The target is osmotin, a thaumatin-like protein from Pleosporales: MFSRGFFGAVALQSLIASALAGQAIINNHCGYDVTVLSTATNAQTTLNAGGTHTEPLSGQASLKIAKDPSLLWAHGITQFEYSVTNTLWYDISLIDCANGQDGSGCPGHDGGIKLEASGGNCKVAHCPANAYCPEQAYWVWNDDKATKSCEDGQAGGDVTMTLCSGGGQKRSVAGRIAY

The starting binder is a nanobody: QVQLQESGGGLVQAGGSLTLSCAVSGLTFDFYIIGWFRQAPGKEREFVAAIDGGVGTTYYTDSVKGRFTISRDNAKNTVFLQMNSLKPEDTAVYYCAARRFSYRFDPYYPESYAYWGQGTQVTVSS

The two are predicted to dock like this:
């Protein structure tokens, strides 16, 4: 009989330590719930307002974020895209939710969206609330300045998206700009 | 600017081989699927093969499986289509194209591709 419990625990601990070198994280700071579908895990989960979603970084994935599960394969998703093949590449994509320069259909855009890596020289993507931000997020195919990386010192840490991250321009109440 | 430049087309005898190349610039290769399409005279443009520039997943239409091989060289941002056992029915203009890996439409549909090359002629004589 294999002593799988003891050997498995040791091997699992070593594998967990290696896998925890990098996580994909979504913080939902919005006042509403979202549904997250990960192409890495093929899992669909509810991410409540104020909640956090965490999964291991895979070789390449999109975490598709919708206000309603029926939108996951339609127009109305914010995407957290990353690849860890040769270099850690990551971006915010609004291609499947934006209408021209209007991001109102994009979960998290009403409060701003931030995407950052915890490694070395890692560029931050931050689309301010309600802003048209083609250097910070993909709105159309050729917004390639929106792709970020850890250029020197290859990141080994987490990649974190924050929905409704704050900052930027908010919709006016009674015609006044909030900031 | 995104550019796709095909090369390697030409005239070849039936049963012969040809290698097409697609040099890609102006995009982050890891986030794109690079596909090959072909169009014969009087026919619709059709999917041939594609490769994910990041993870290397490959896609083939049934009529070319076992004869064609798609590959990539990420250091050169280049995709190759090795075409073996060529038939006269393979005669067409071959186009390379690029799309986001995460786009919701399947990579078999030409409408899912945002960027297109100019095409290279492949002619297979009997």

The site spans target strands bearing Gln60, Glu81, Trp89 and Asp91, loops bearing Trp73, Asp96 and Trp141, and helical Asp144. Numbering is sequential along each chain, not an antibody scheme. Mutated residues always belong to the binder, and the partners they touch to the target. Every structure and outcome here is a computed prediction, not a laboratory measurement.

Problem. In the starting design, our first running best, CDR1 Phe31 rests against target Glu81, Trp89 and their neighbours. In CDR3, Arg100 forms salt bridges with Glu81 and Asp91, and Ser102 hydrogen-bonds to Lys64 and Glu81. Imagine mutating Phe31 to Leu, Arg100 to His and Ser102 to Ala. How would affinity compare?

Solution. Predicted affinity is far lower, and no reliable pose emerges. Lost charge pairing is a plausible cause, but the three mutations are not separated.

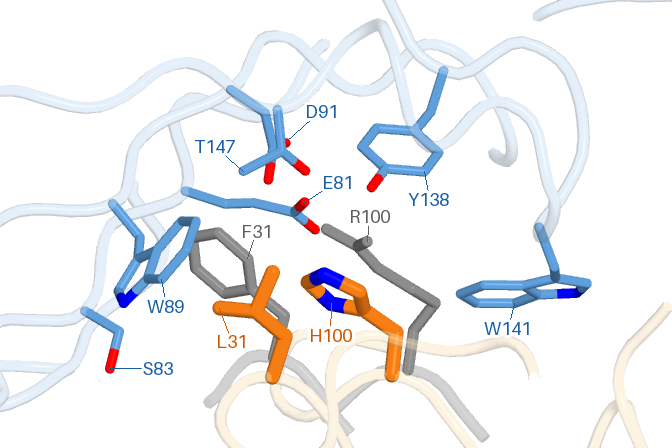
Arg100 to His and Phe31 to Leu near target Glu81, Trp89 and Asp91, with old side chains gray, new ones orange and target residues blue. Dashes in these pictures mark polar contacts in a single prediction; the discussion ignores those that don't recur across predictions.

Problem. CDR3 Tyr103 lies against target Ile95, Asp96 and Trp141. Is the Tyr103 to Ile candidate a stronger binder than the running best?

Solution. No, it is predicted to be much weaker and cannot be placed with confidence. Isoleucine branches close to the backbone and may fit this loop poorly.

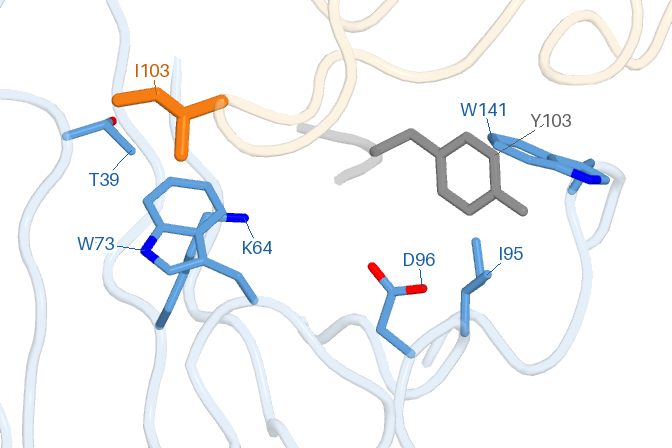
Tyr103 to Ile, laid onto the earlier pose, near target Ile95, Asp96 and Trp141.

Problem. CDR3 Ala114 touches target Trp141. True or false: Ala114 to Phe changes binding very little.

Solution. False; predicted binding improves, and this becomes the running best. Phe114 still meets Trp141, probably offering the indole a broader surface than a methyl can. Binder Tyr115 gains a hydrogen bond to Asp144, while binder Arg100 and Tyr103 let go of Trp141.

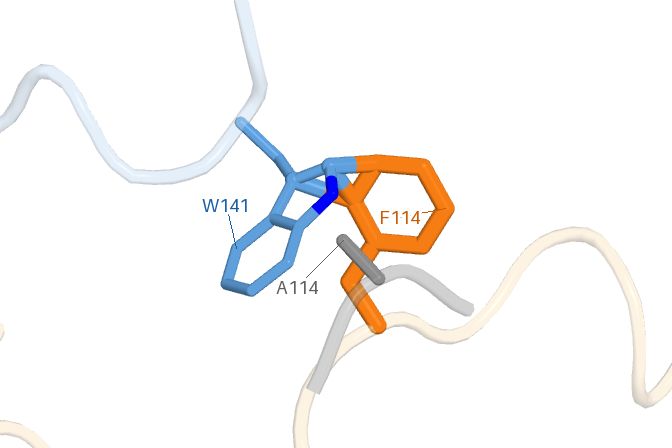
Ala114 to Phe beside target Trp141.

Problem. Phe31 covers target Glu81, Tyr82, Ser83, Trp89, Tyr90 and Thr147. In CDR2, Asp52 hydrogen-bonds to Gln60, and Gly54 grazes Gln60 and Thr85. Does combining Phe31 to Met, Asp52 to Asn and Gly54 to Ala improve binding, or is it a liability?

Solution. It improves modelled binding, and all three mutations join the running best. Met31 gives up Tyr90 and Thr147, Asn52 keeps the Gln60 bond, and Ala54 also brushes Ser83. Binder Asp30 gains a hydrogen bond to Trp89 and now bonds Ser83 through its backbone. Flexible methionine may let CDR1 settle better, though no single mutation can be credited.

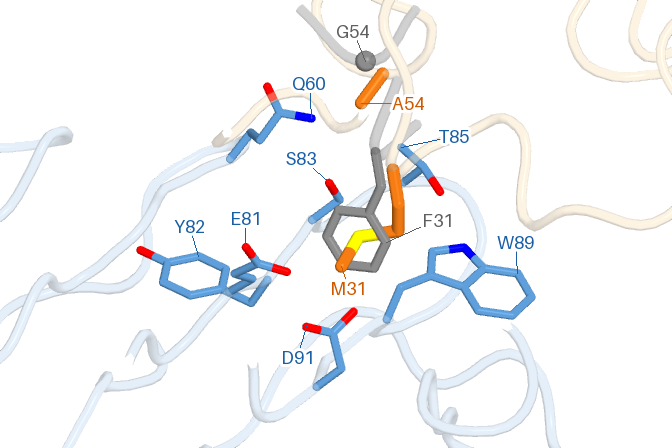
Phe31 to Met and Gly54 to Ala near target Gln60, Ser83 and Trp89.

Problem. CDR1 Asp30 hydrogen-bonds to target Thr85 and Trp89. CDR3 Phe101 sits against Gln60, Ala61 and Glu81, while Tyr103 now only skims Asp96. With Asp30 to Glu, Phe101 to Tyr and Tyr103 to Trp, does the binder become less sticky?

Solution. Yes, it is predicted to be less sticky. Glu30 loses both side-chain bonds, and binder Arg104 leaves Trp73. Yet Tyr101 bonds to the backbone of Ala61 and Tyr82, and Trp103 reaches Ile95, so the contacts give no clear explanation.

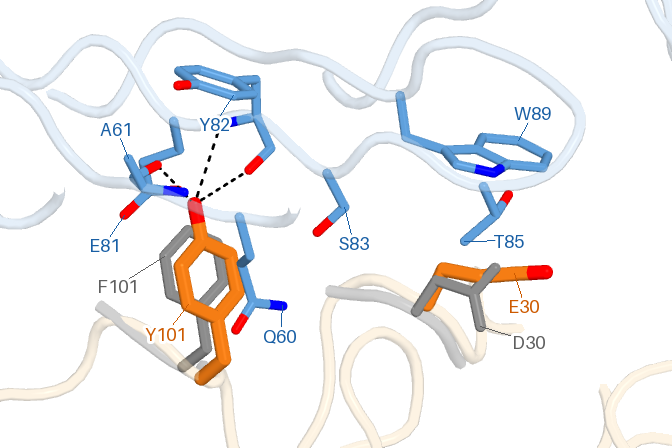
Phe101 to Tyr and Asp30 to Glu near target Ala61, Tyr82, Thr85 and Trp89.

Problem. Ala54 lightly touches target Gln60, Ser83 and Thr85. After Ala54 to His, does the binder bind more or less avidly?

Solution. Far less avidly, the prediction suggests. His54 presses on those residues and bonds to the backbone of Gly59 and Val84, but binder Asp30 loses its Thr85 bond and binder Val55 leaves Gly59. The bulky ring probably displaces its neighbours.

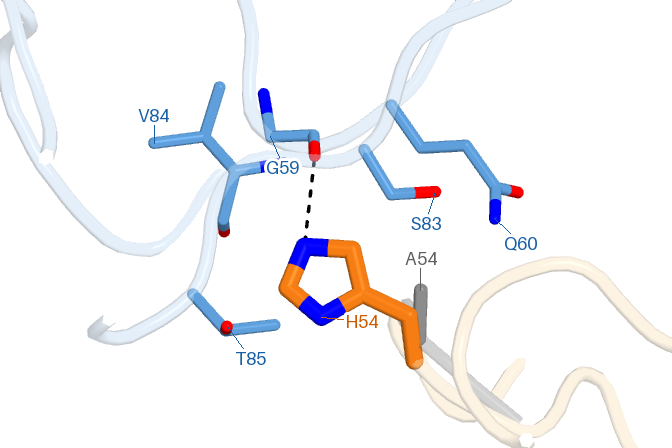
Ala54 to His near target Gly59, Val84 and Thr85, with the old binder laid onto the new pose.

Problem. CDR3 Arg99 makes no lasting target contact. Imagine a candidate differing from the running best only by Arg99 to Ile. How would its affinity compare?

Solution. Computed affinity is lower. Ile99 has no steady partner either, so contacts do not explain the drop; arginine may help shape the loop.

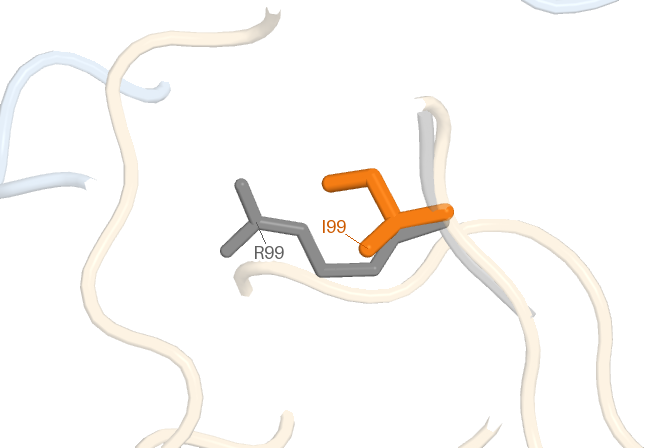
Arg99 to Ile, with the old binder laid onto the new pose and no target residue close enough to draw.

Problem. Asp30 bonds to target Gln60 and Ser83 through its backbone, and to Thr85 and Trp89 through its side chain. Is the Asp30 to Phe candidate a stronger binder?

Solution. No, it is predicted to be about equivalent, and the running best stands. Phe30 keeps the backbone bonds and lies against Thr85 and Trp89. Its larger surface may offset the lost side-chain bonds.

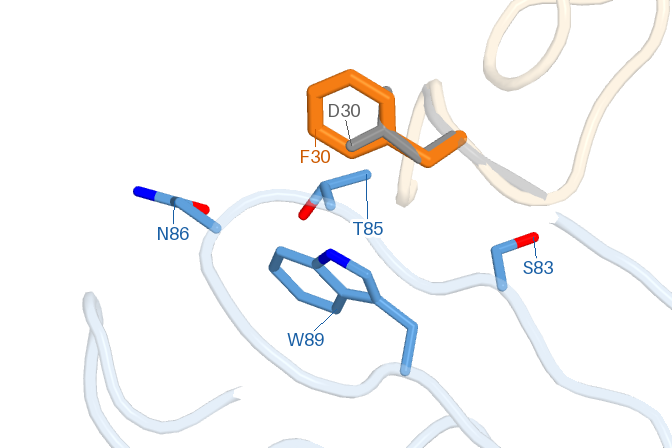
Asp30 to Phe near target Ser83, Thr85 and Trp89.

Problem. Asn52 bonds to target Gln60. In CDR3, Arg104 touches Trp73 and pairs with Asp96, while Tyr115 touches Trp141 and bonds to Asp144. True or false: Asn52 to Arg, Arg104 to Phe and Tyr115 to Pro together change binding very little.

Solution. False; modelled binding deteriorates sharply. The new residues retain Gln60, Trp73 and Trp141, but the Asp96 salt bridge and the Asp144 bond vanish. Those polar losses may be responsible, and proline could also distort the backbone.

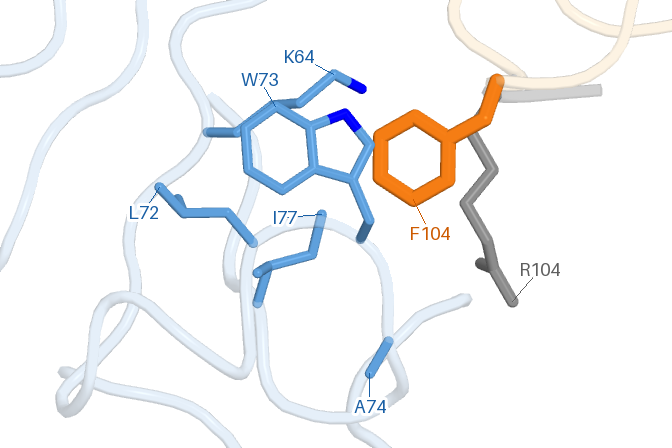
Arg104 to Phe near target Lys64, Trp73 and Ala74, with the old binder laid onto the new pose.

Problem. Asp30's backbone bonds to target Gln60 and Ser83, Ser102 bonds to Lys64 and Glu81, and Tyr115 to Asp144. Does combining Asp30 to Leu, Ser102 to Thr and Tyr115 to Lys improve binding, or is it a liability?

Solution. It is a large predicted liability. Leu30 still touches Thr85 and Trp89 but makes no hydrogen bonds, Thr102 keeps Glu81 but loses Lys64, and Lys115 misses Asp144. The lost backbone bonds suggest that both loops sit less snugly.

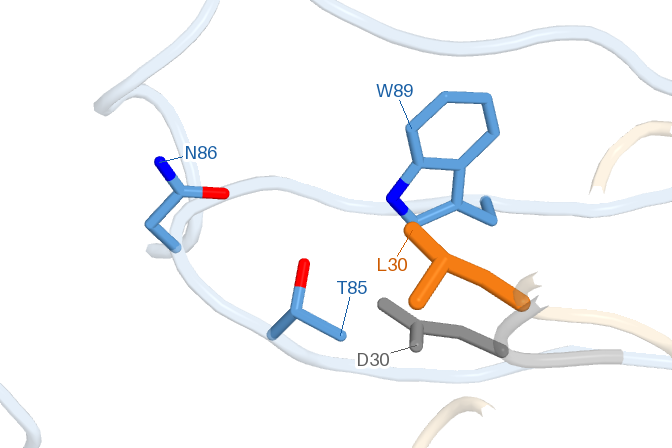
Asp30 to Leu near target Thr85, Asn86 and Trp89.

Problem. Arg100 bridges target Glu81 and Asp91 and hydrogen-bonds to Tyr138. With Arg100 to Asn alone, does the binder become less sticky?

Solution. Yes, far less sticky in the prediction. Asn100 merely grazes Glu81. A short, neutral amide apparently cannot replace a long, positive side chain that reaches both carboxylates.

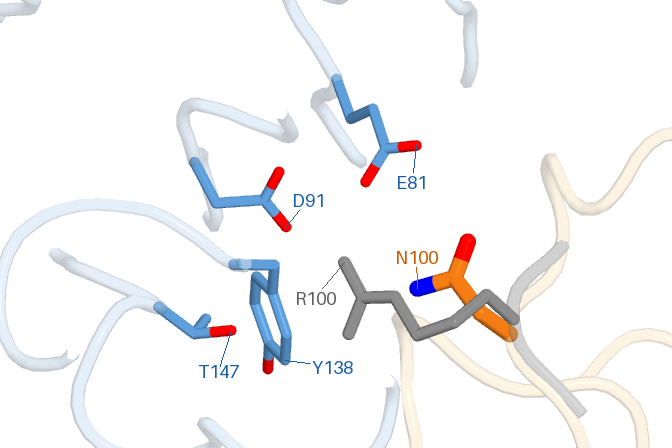
Arg100 to Asn near target Glu81, Asp91 and Tyr138.

Problem. Asp30 bonds to target Gln60, Ser83, Thr85 and Trp89, Tyr103 skims Asp96, and Phe114 rests on Trp141. After Asp30 to Pro, Tyr103 to Leu and Phe114 to Tyr, does the binder bind more or less avidly?

Solution. Apparently neither; predicted binding looks unchanged, and the running best stays. Pro30 keeps the backbone bonds, Leu103 has no steady partner, and Tyr114 stays on Trp141. Position 103 seems to contribute little directly in this background.

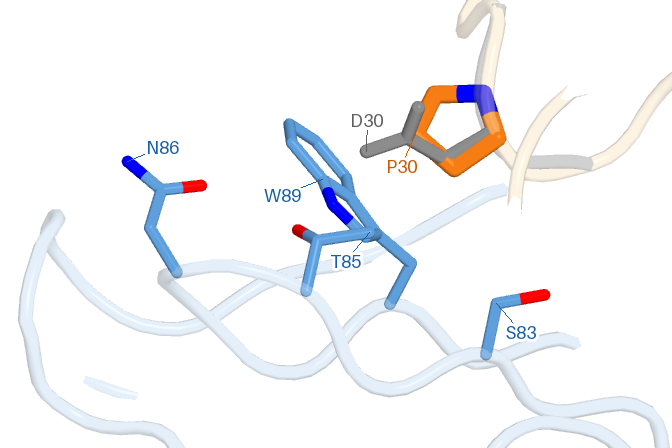
Asp30 to Pro near target Ser83, Thr85 and Trp89.

Problem. Ser102, Arg104 and Tyr115 engage the target acids Glu81, Asp96 and Asp144, respectively. Imagine mutating Ser102 to Gly, Arg104 to Glu and Tyr115 to Phe. How would affinity compare?

Solution. Expected affinity is much lower. All three positions lose their acidic partners, and binder Arg100 loses its Tyr138 bond. Glu104 pairs with Lys64, Phe115 touches Asn142 and binder Thr28 picks up Asp144, but these gains seemingly fail to compensate.

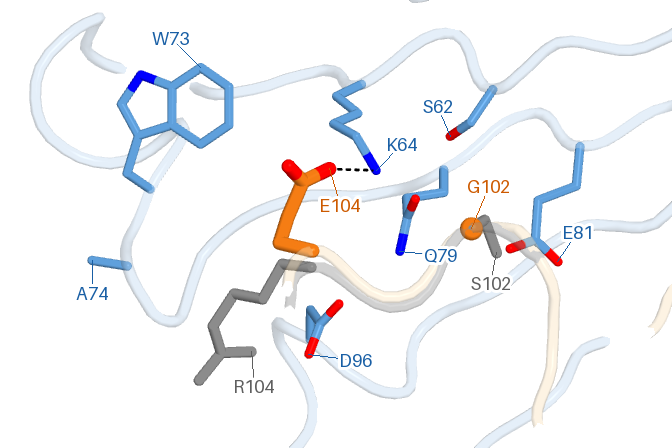
Arg104 to Glu and Ser102 to Gly near target Lys64, Glu81 and Asp96.

Problem. Arg100 pairs with target Glu81 and Asp91, Phe101 covers Gln60, Ala61 and Glu81, and Tyr115 bonds to Asp144. Is a candidate with Arg100 to Lys, Phe101 to Ile and Tyr115 to Phe a stronger binder?

Solution. No, it is computed to be far weaker, with no trustworthy pose. Lysine keeps the charge but lacks arginine's forked hydrogen-bonding group. That may matter, though either accompanying mutation could also contribute.

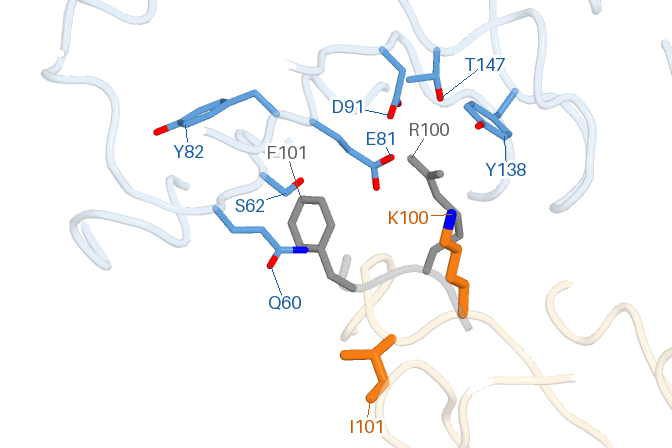
Arg100 to Lys and Phe101 to Ile near target Gln60, Glu81 and Asp91.

Problem. CDR1 Thr28 touches target Trp89 and Thr147, Met31 lies along Glu81, Tyr82, Ser83 and Trp89, and Arg100 bridges Glu81 and Asp91. True or false: Thr28 to Ala, Met31 to Leu and Arg100 to Leu together change binding very little.

Solution. False; predicted binding deteriorates greatly, and the binder's placement is uncertain. Leucine cannot form Arg100's salt bridges, a likely cause, although the CDR1 mutations are untested alone.

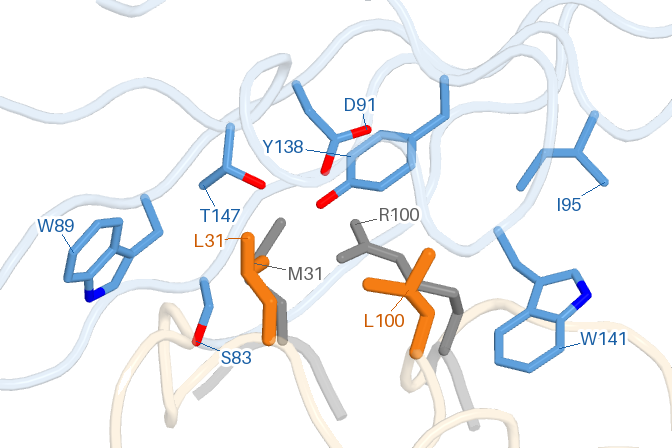
Met31 to Leu and Arg100 to Leu near target Trp89, Asp91 and Tyr138.

The overall best carries Phe31 to Met, Asp52 to Asn, Gly54 to Ala and Ala114 to Phe, and is predicted to bind far better than the start: QVQLQESGGGLVQAGGSLTLSCAVSGLTFDMYIIGWFRQAPGKEREFVAAINGAVGTTYYTDSVKGRFTISRDNAKNTVFLQMNSLKPEDTAVYYCAARRFSYRFDPYYPESYFYWGQGTQVTVSS

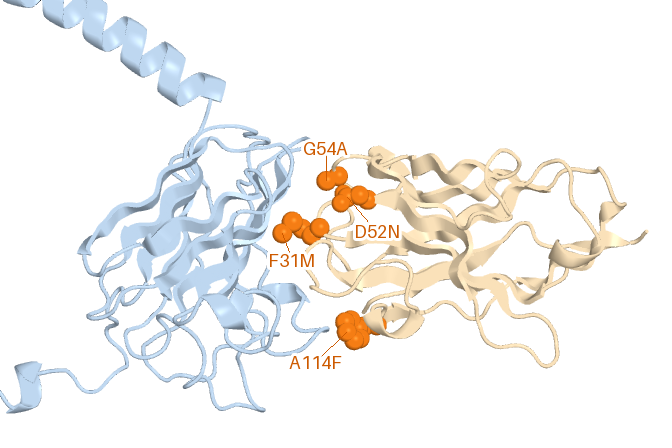
The final complex, with the target pale blue, the binder pale orange and the side chains that differ from the start as orange spheres.

The predictions favor a binder that satisfies this target's acids. Above all, they favor arginine at binder position 100, facing Glu81 and Asp91: every candidate replacing it fares far worse. Combined mutations also suggest keeping binder Ser102 for Lys64 and Glu81, Arg104 for Asp96, and Tyr115 for Asp144.

They also favor an aromatic ring at binder position 114 against target Trp141 and, as a set, binder Met31, Asn52 and Ala54. Position 30 tolerates quite different side chains in candidates that preserve its backbone bonds. The predictions disfavor bulky histidine at 54, despite its extra contacts, and isoleucine at 99 or, in the starting design, at 103.